# Tuning a minibinder for Pedobacter TonB

The target is protein TonB from Pedobacter.

Target sequence: MKKLMIFGCLTAATLFACTNTDKPKEPVSSDTMTVTEKIPEPITKDTSKVYDFVALDSQPSFPGGTHGFYEYLRTNLKYPPMAIKNNTEGKVYVSFVVETDGSLSDIKIDRKLGAGTDEEAVRVLKKSPKWIPGKYKGEVVRTKFNIPISFTLTDKKA

Starting binder: QNSKDYKEIVKYLKREGKKLKKKPNPKKRKRLKKEVKKYVKKYKDNKEAQLLLFEIMFTYLNQ

The two are predicted to dock like this:
């Protein structure tokens, strides 16, 4: 009898993970979070309408606003070695969809700059924390957004 | 198309955006947002104008 319910815990403990659960409660712990395979593929892209940001009541934004985004870039953007070598400066114009959960998808370069800067712009956006999604008539919606990412050699770099 | 027109409009909008950063004014910001949205629609077929107008919105008006 027993006693070693722990063993049941070891193999069977997981049964709750499945049976429940439409639910509810959090399951709980991390190990049970493997309820299914890891979130296997990202929830596939929401195919619902993507709004133009000019139509929105509330624009999508980065945590801390535009200032927060510039701080994110300042700490995370890496000047490509080829761009340093070539003294390449300018802006890479990027568009993407801000999903309803704040993740970024469909990241595209609208105007290239070259020398690795275009790839770096995509990289930093892929690593971006979640954005605050836009709203239309009080509802969170998917939004296409366009921004410049600046590459500037303000000081000589050795 | 109106390559010079949109560049002058962008210059004007950027200048107004900079003024709002120095001296915030919610009423003027709301009006300037309307102007930017108007010109985004006007120049919908001009990719360069679109990029510059979106940059102004993000840099100066999305606060």
């Amino acid at each position: 009898m027993k006693k070693l319910m722990i063993f049941g815990c070891l193999t069977a403990a997981t049964l709750f993970a499945c049976t429940n659960t439409d639910k509810p409660k959090e399951p709980v712990s991390s190990d049970t979070m493997t309820v299914t395979e890891k979130i296997p593929e990202p929830i596939t892209k929401d195919t619902s309408k993507v709004y133009d940001f000019v139509a929105l009541d509330s624009q999508p934004s980065f945590p801390g606003g535009t200032h927060g985004f510039y701080e994110y870039l300042r700490t995370n953007l890496k000047y490509p070695p080829m761009a340093i070598k070539n003294n390449t400066e300018g802006k890479v114009y990027v568009s993407f969809v801000v999903e309803t959960d704040g993740s970024l998808s469909d990241i595209k370069i609208d105007r290239k700059l070259g020398a690795g800067t275009d790839e770096e712009a995509v990289r930093v956006l892929k690593k971006s924390p979640k954005w605050i999604p836009g709203k239309y008539k009080g509802e969170v919606v998917r939004t296409k957004f366009n921004i410049p990412i600046s590459f500037t050699l303000t000081d000589k770099k050795a | 198309q109106n390559s010079k027109d949109y560049k002058e409009i962008v210059k004007y909008l950027k200048r107004e955006g900079k003024k709002l950063k120095k001296k915030p004014n919610p009423k003027k910001r709301k009006r300037l947002k309307k102007e930017v949205k108007k010109y985004v629609k006007k120049y919908k077929d001009n990719k360069e104008a679109q990029l510059l107008l979106f940059e102004i919105m993000f840099t100066y008006l999305n606060q």

All structures and outcomes here reflect how a prediction model sees the interface, and none is a laboratory measurement.

## Step 1: F58I

The starting binder is the first template, the design each replacement must beat. Its F58, in helix 3, rests against target T66, F69, Y70, W131, F145 and I147. Can isoleucine stand in?

Result: Predicted affinity falls, and no reliable binding mode emerges. A shorter, branched side chain probably cannot fill this largely aromatic pocket.

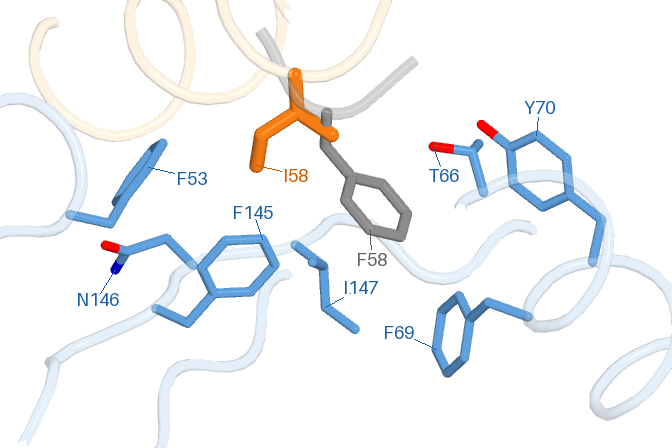
F58I beside target F69, Y70, F145 and I147, with the old side chain gray, the new one orange and target residues blue. Each close-up shows one of several predicted models, with close polar atoms joined by dashes; the text follows the consensus of the predictions, so the two can differ.

## Step 2: K37R

In helix 2, binder K37 leans on target V54 and hydrogen-bonds to its backbone. What does arginine do here?

Result: It is predicted to be advantageous and joins the template. R37 keeps those contacts, adding a hydrogen bond to target L56's backbone and a salt bridge with D57, which may explain the gain. The binder also shifts, with its M57 reaching target V54 while V40 and F58 lose some contacts.

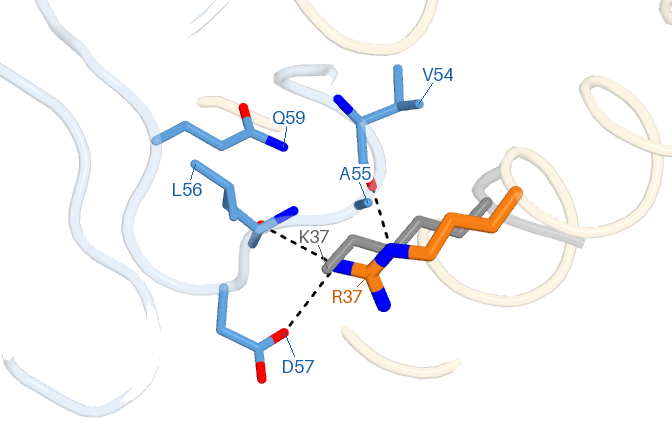
K37R with target V54, L56 and D57.

## Step 3: L51Q

Binder L51, in helix 3, lies against target Y93, D110 and R111. Would polar glutamine suit these neighbors?

Result: The variant ranks lower and has no dependable placement. Leucine probably covers the tyrosine ring and the nonpolar stretches of the charged residues better than an amide can.

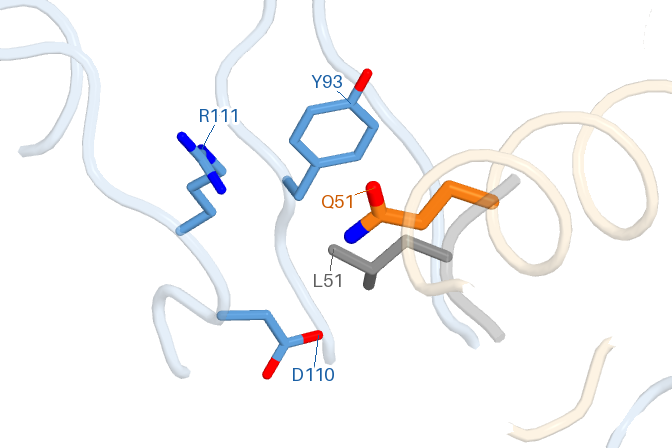
L51Q with target Y93, D110 and R111.

## Step 4: M57L

Binder M57, also in helix 3, touches target F53, V54 and Q59. Is leucine equivalent?

Result: It underperforms in silico. L57 touches only F53, and the binder moves, restoring V40's contact with target V54 but breaking R37's salt bridge. Methionine's flexible reach seems useful.

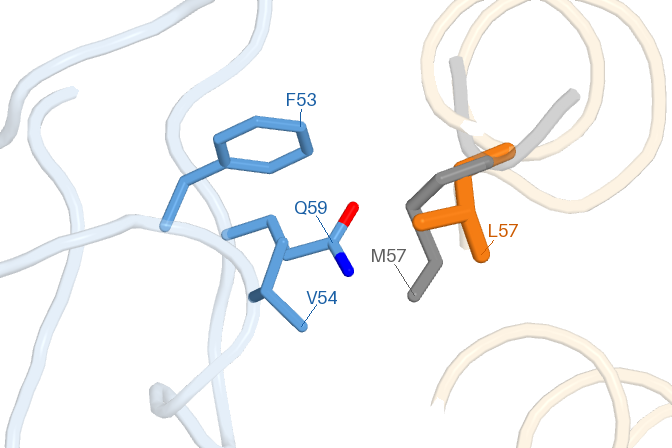
M57L with target F53, V54 and Q59.

## Step 5: E55D

From helix 3, binder E55 forms a salt bridge with target K91, hydrogen-bonds to Y93 and touches P148. What if the acid is shorter?

Result: Aspartate is predicted to be tolerated, without displacing the template. It loses Y93 but retains P148 and the K91 salt bridge, which may be enough.

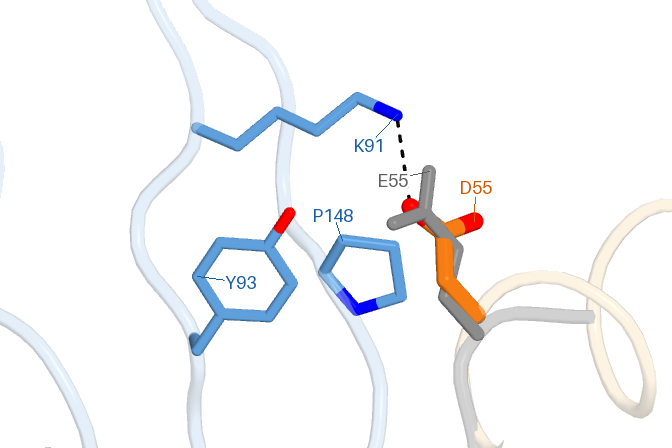
E55D with target K91, Y93 and P148.

## Step 6: E55M

Can uncharged methionine take over from binder E55 beside target K91, Y93 and P148?

Result: The design is predicted to bind worse, and its position on the target is uncertain. Losing the charge that pairs with K91 is a likely cause.

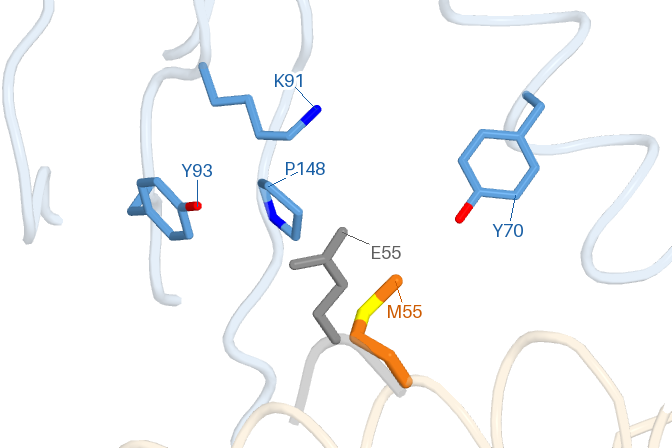
E55M with target Y70, K91, Y93 and P148.

## Step 7: F54N

Binder F54, in helix 3, meets target F53, V54 and N146. How does small, polar asparagine compare?

Result: Predicted affinity holds level, and F54 stays. N54 reaches the same residues, while binder F58 picks up target F53 and a backbone hydrogen bond to T66. A ring appears optional at position 54.

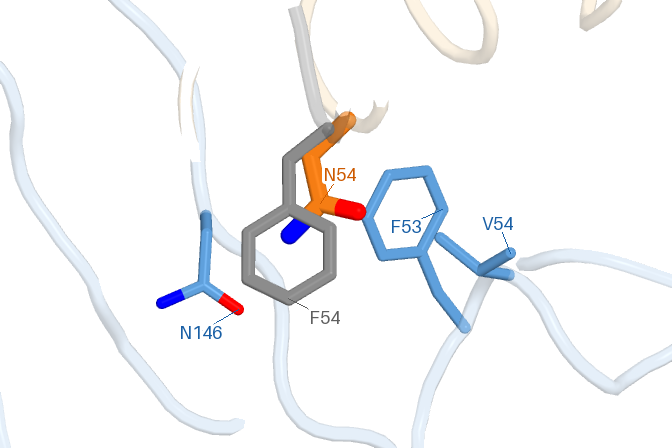
F54N with target F53, V54 and N146.

## Step 8: N62L

Binder N62, in the loop after helix 3, only grazes target Q59, P60, T66 and F145. What happens with leucine?

Result: Predicted affinity rises, and L62 enters the template. The binder repositions, and leucine settles against target F53, Q59 and F145, plausibly burying aromatic surface that asparagine left underused.

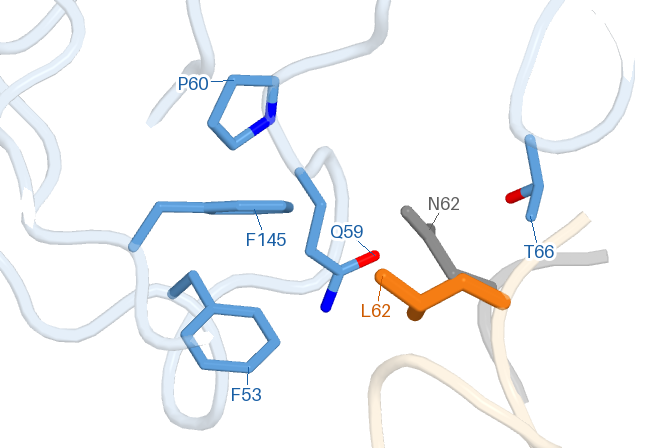
N62L with target F53, Q59 and F145.

## Step 9: R37K

Binder R37 engages target V54, L56 and D57. Does a return to lysine matter with L62 present?

Result: The ranking is essentially unchanged, so R37 remains. K37 touches only target A55. The contacts do not explain the tie, though arginine's advantage may depend on the rest of the interface.

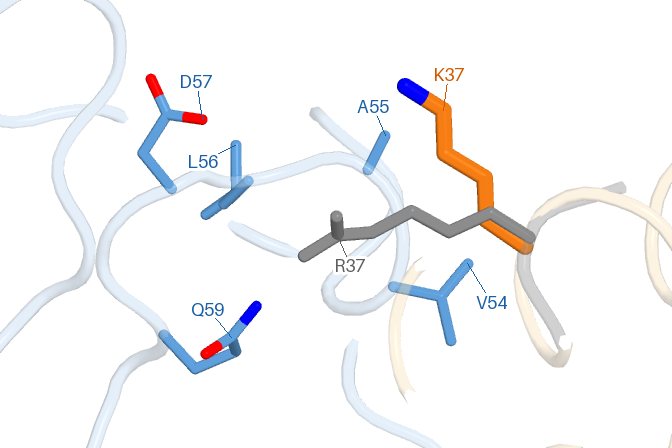
R37K with target V54, A55, L56 and D57.

## Step 10: F58I

Binder F58 now sits against target T66, F69, Y70, F145 and I147. How does isoleucine fare in this template?

Result: Predicted affinity falls sharply. I58 keeps F145 and I147 and gains F53, but misses T66, F69 and Y70. It seems too short to span the pocket.

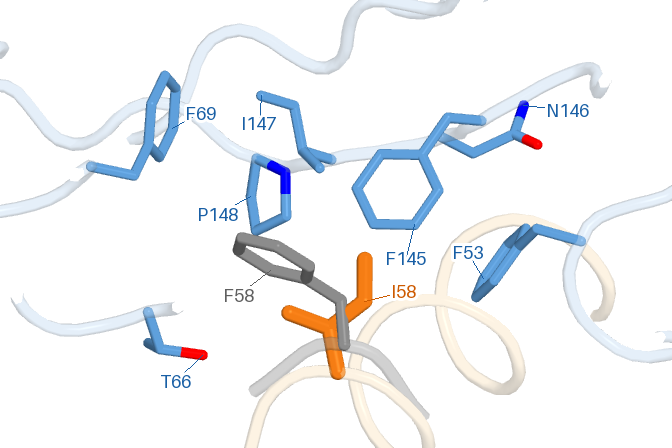
F58I with target F53, F69, F145 and I147.

## Step 11: E55Q

Binder E55 still pairs with target K91 and contacts Y93 and P148. Will glutamine, similar in shape but neutral, serve?

Result: The replacement is predicted to be damaging. Q55 hydrogen-bonds to Y93 and touches K91 and P148, but forms no salt bridge, suggesting that the charge itself matters.

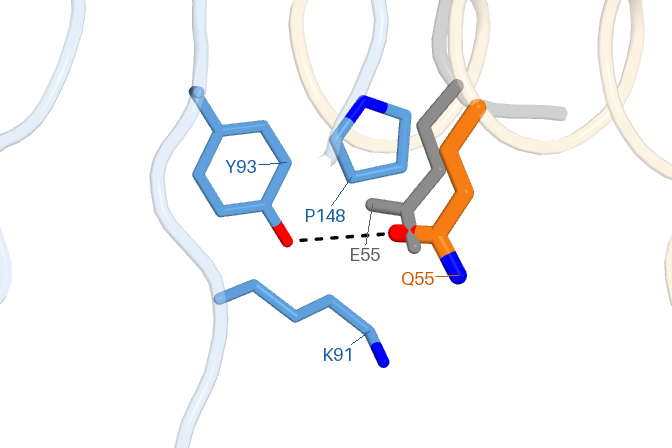
E55Q with target K91, Y93 and P148.

## Step 12: E55I

What if isoleucine trades binder E55's polar links to target K91 and Y93 for a hydrophobic surface?

Result: This design ranks far lower. I55 lies against target Y93, N146, I147 and P148, leaving K91 unpaired. Binder E48 and L51 also lose target R111, and R37 loses its side contact with V54. The added nonpolar contact apparently cannot compensate.

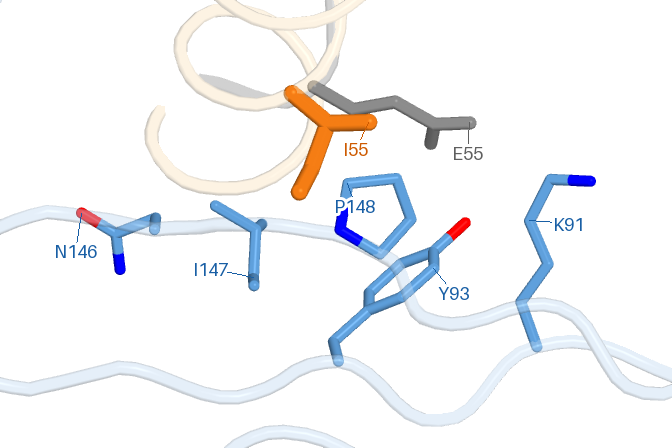
E55I with target K91, Y93, I147 and P148.

## Step 13: E55D

With L62 in the template, how does aspartate compare with binder E55 at target K91, Y93 and P148?

Result: It outperforms glutamate in silico and is carried forward. D55 holds the K91 salt bridge and P148 contact, and this time both hydrogen-bonds to Y93 and rests on it. The shift accompanying L62 may favor a shorter acid.

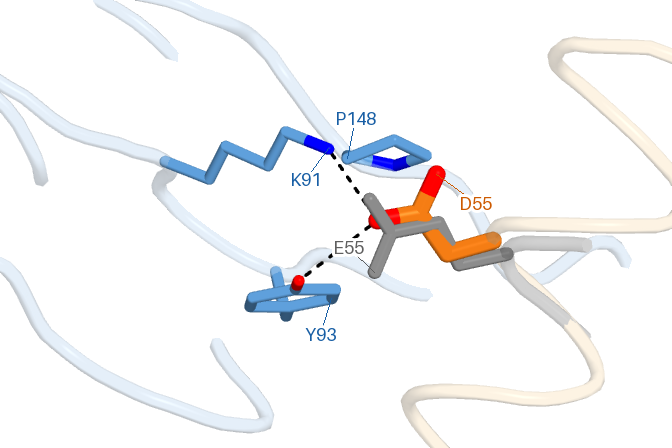
E55D in the L62 template, with target K91, Y93 and P148.

## Step 14: K41Y

Binder K41, in helix 2, has no lasting contact with the target. What does tyrosine make of this position?

Result: The change is predicted to be neutral, and K41 is kept. Y41 merely brushes target A55, probably too peripheral a contact to matter.

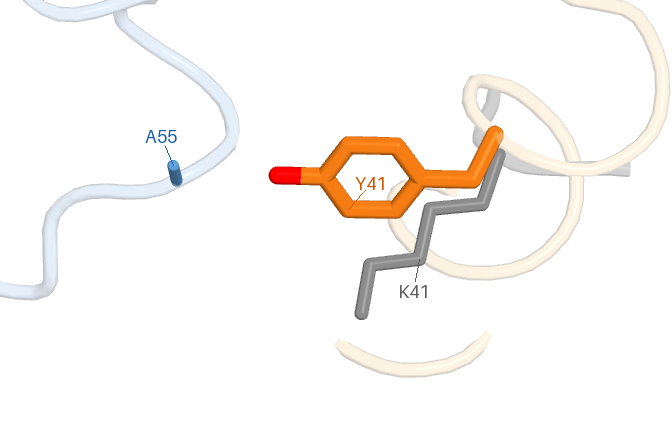
K41Y with target A55.

## Step 15: T59I

Binder T59, in helix 3, lightly touches target Y70 and P148. Does the larger, nonpolar isoleucine fit?

Result: The variant is predicted to bind much worse. I59 sits against P148, but binder D55 loses its hydrogen bond to target Y93, and binder V40 leaves target V54. The extra bulk may disturb how the binder seats.

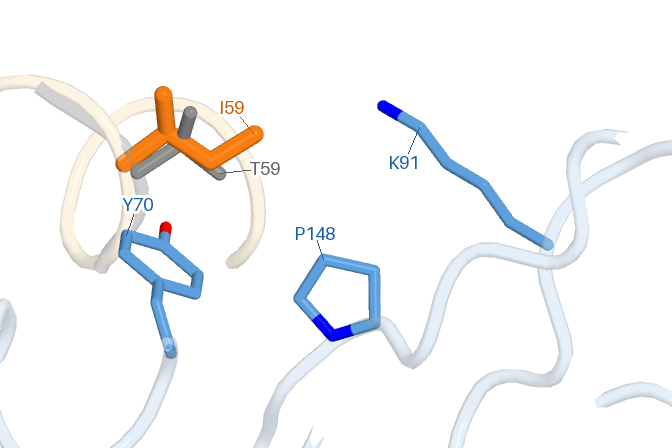
T59I with target Y70, K91 and P148.

## Step 16: F58M

Could flexible methionine replace binder F58 among target T66, F69, Y70, F145 and I147?

Result: Predicted affinity falls steeply. M58 reaches F69, F145 and I147 but not T66 or Y70. As with isoleucine, hydrophobicity seems insufficient without the ring's breadth.

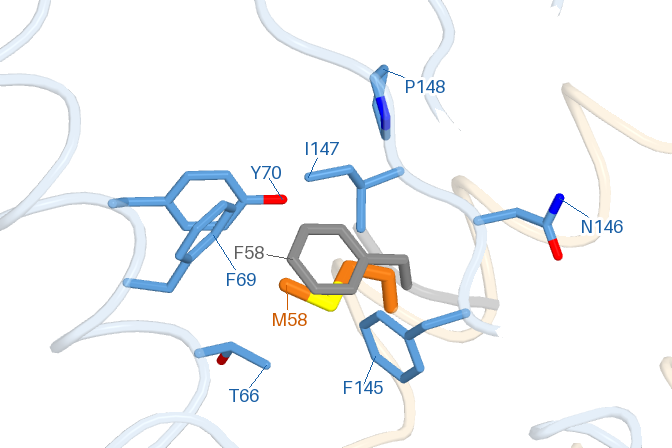
F58M with target T66, F69, Y70, F145 and I147.

## Step 17: M57I

Binder M57 spans target F53 and V54. What follows from putting isoleucine there?

Result: The design ranks lower. Like leucine, I57 touches only F53. Binder F58 gains target P148, but binder L62 loses F53. An unbranched chain probably reaches across this patch more easily.

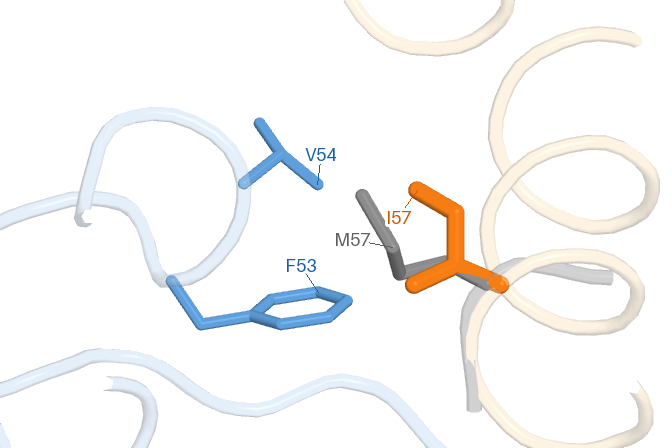
M57I with target F53 and V54.

## Step 18: D55L

Binder D55 pairs with target K91 and contacts Y93 and P148. Can leucine, branched much like aspartate but nonpolar, do the job?

Result: It is predicted to be severely damaging, and no trustworthy complex emerges. The missing negative charge is again a likely reason.

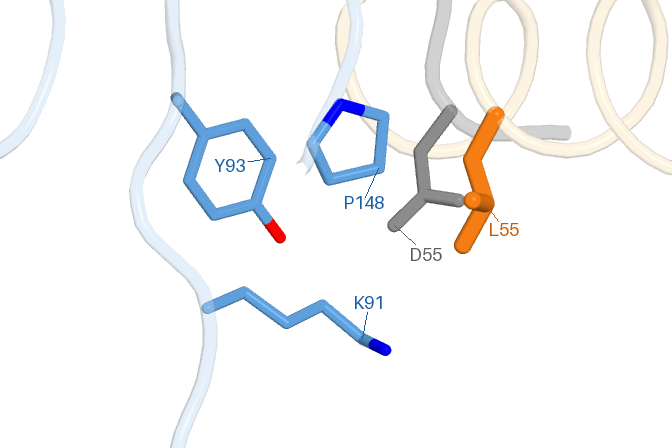
D55L with target K91, Y93 and P148.

## What the target wants

The best design carries K37R/E55D/N62L. It ranks far higher than the starting binder, and its interface is predicted with confidence.

Final binder: QNSKDYKEIVKYLKREGKKLKKKPNPKKRKRLKKEVRKYVKKYKDNKEAQLLLFDIMFTYLLQ

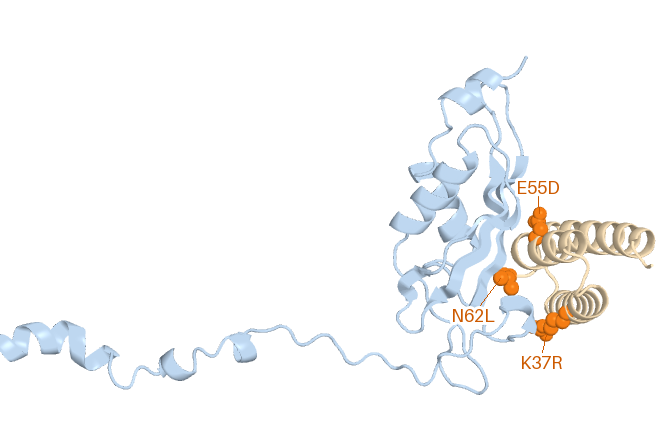
The final complex, with the target pale blue, the binder pale orange and the side chains that differ from the start as orange spheres.

The predictions favor an interface carried mainly by binder helix 3. Position 58 wants phenylalanine's broad ring in the pocket of target T66, F69, Y70, F145 and I147. Position 55 wants an acid facing target K91 and Y93, preferably aspartate once L62 is present. Leucine suits position 51, against target Y93, D110 and R111, and loop position 62, against F53, Q59 and F145. Methionine suits position 57, across target F53 and V54.

Other binder positions look more forgiving. Arginine at 37 reaches target D57 and the nearby backbone, although lysine ties with it after N62L. Position 54 accepts asparagine, and position 41 accepts tyrosine.

The predictions argue against uncharged residues at binder position 55, isoleucine or methionine at 58, leucine or isoleucine at 57, glutamine at 51 and isoleucine at 59.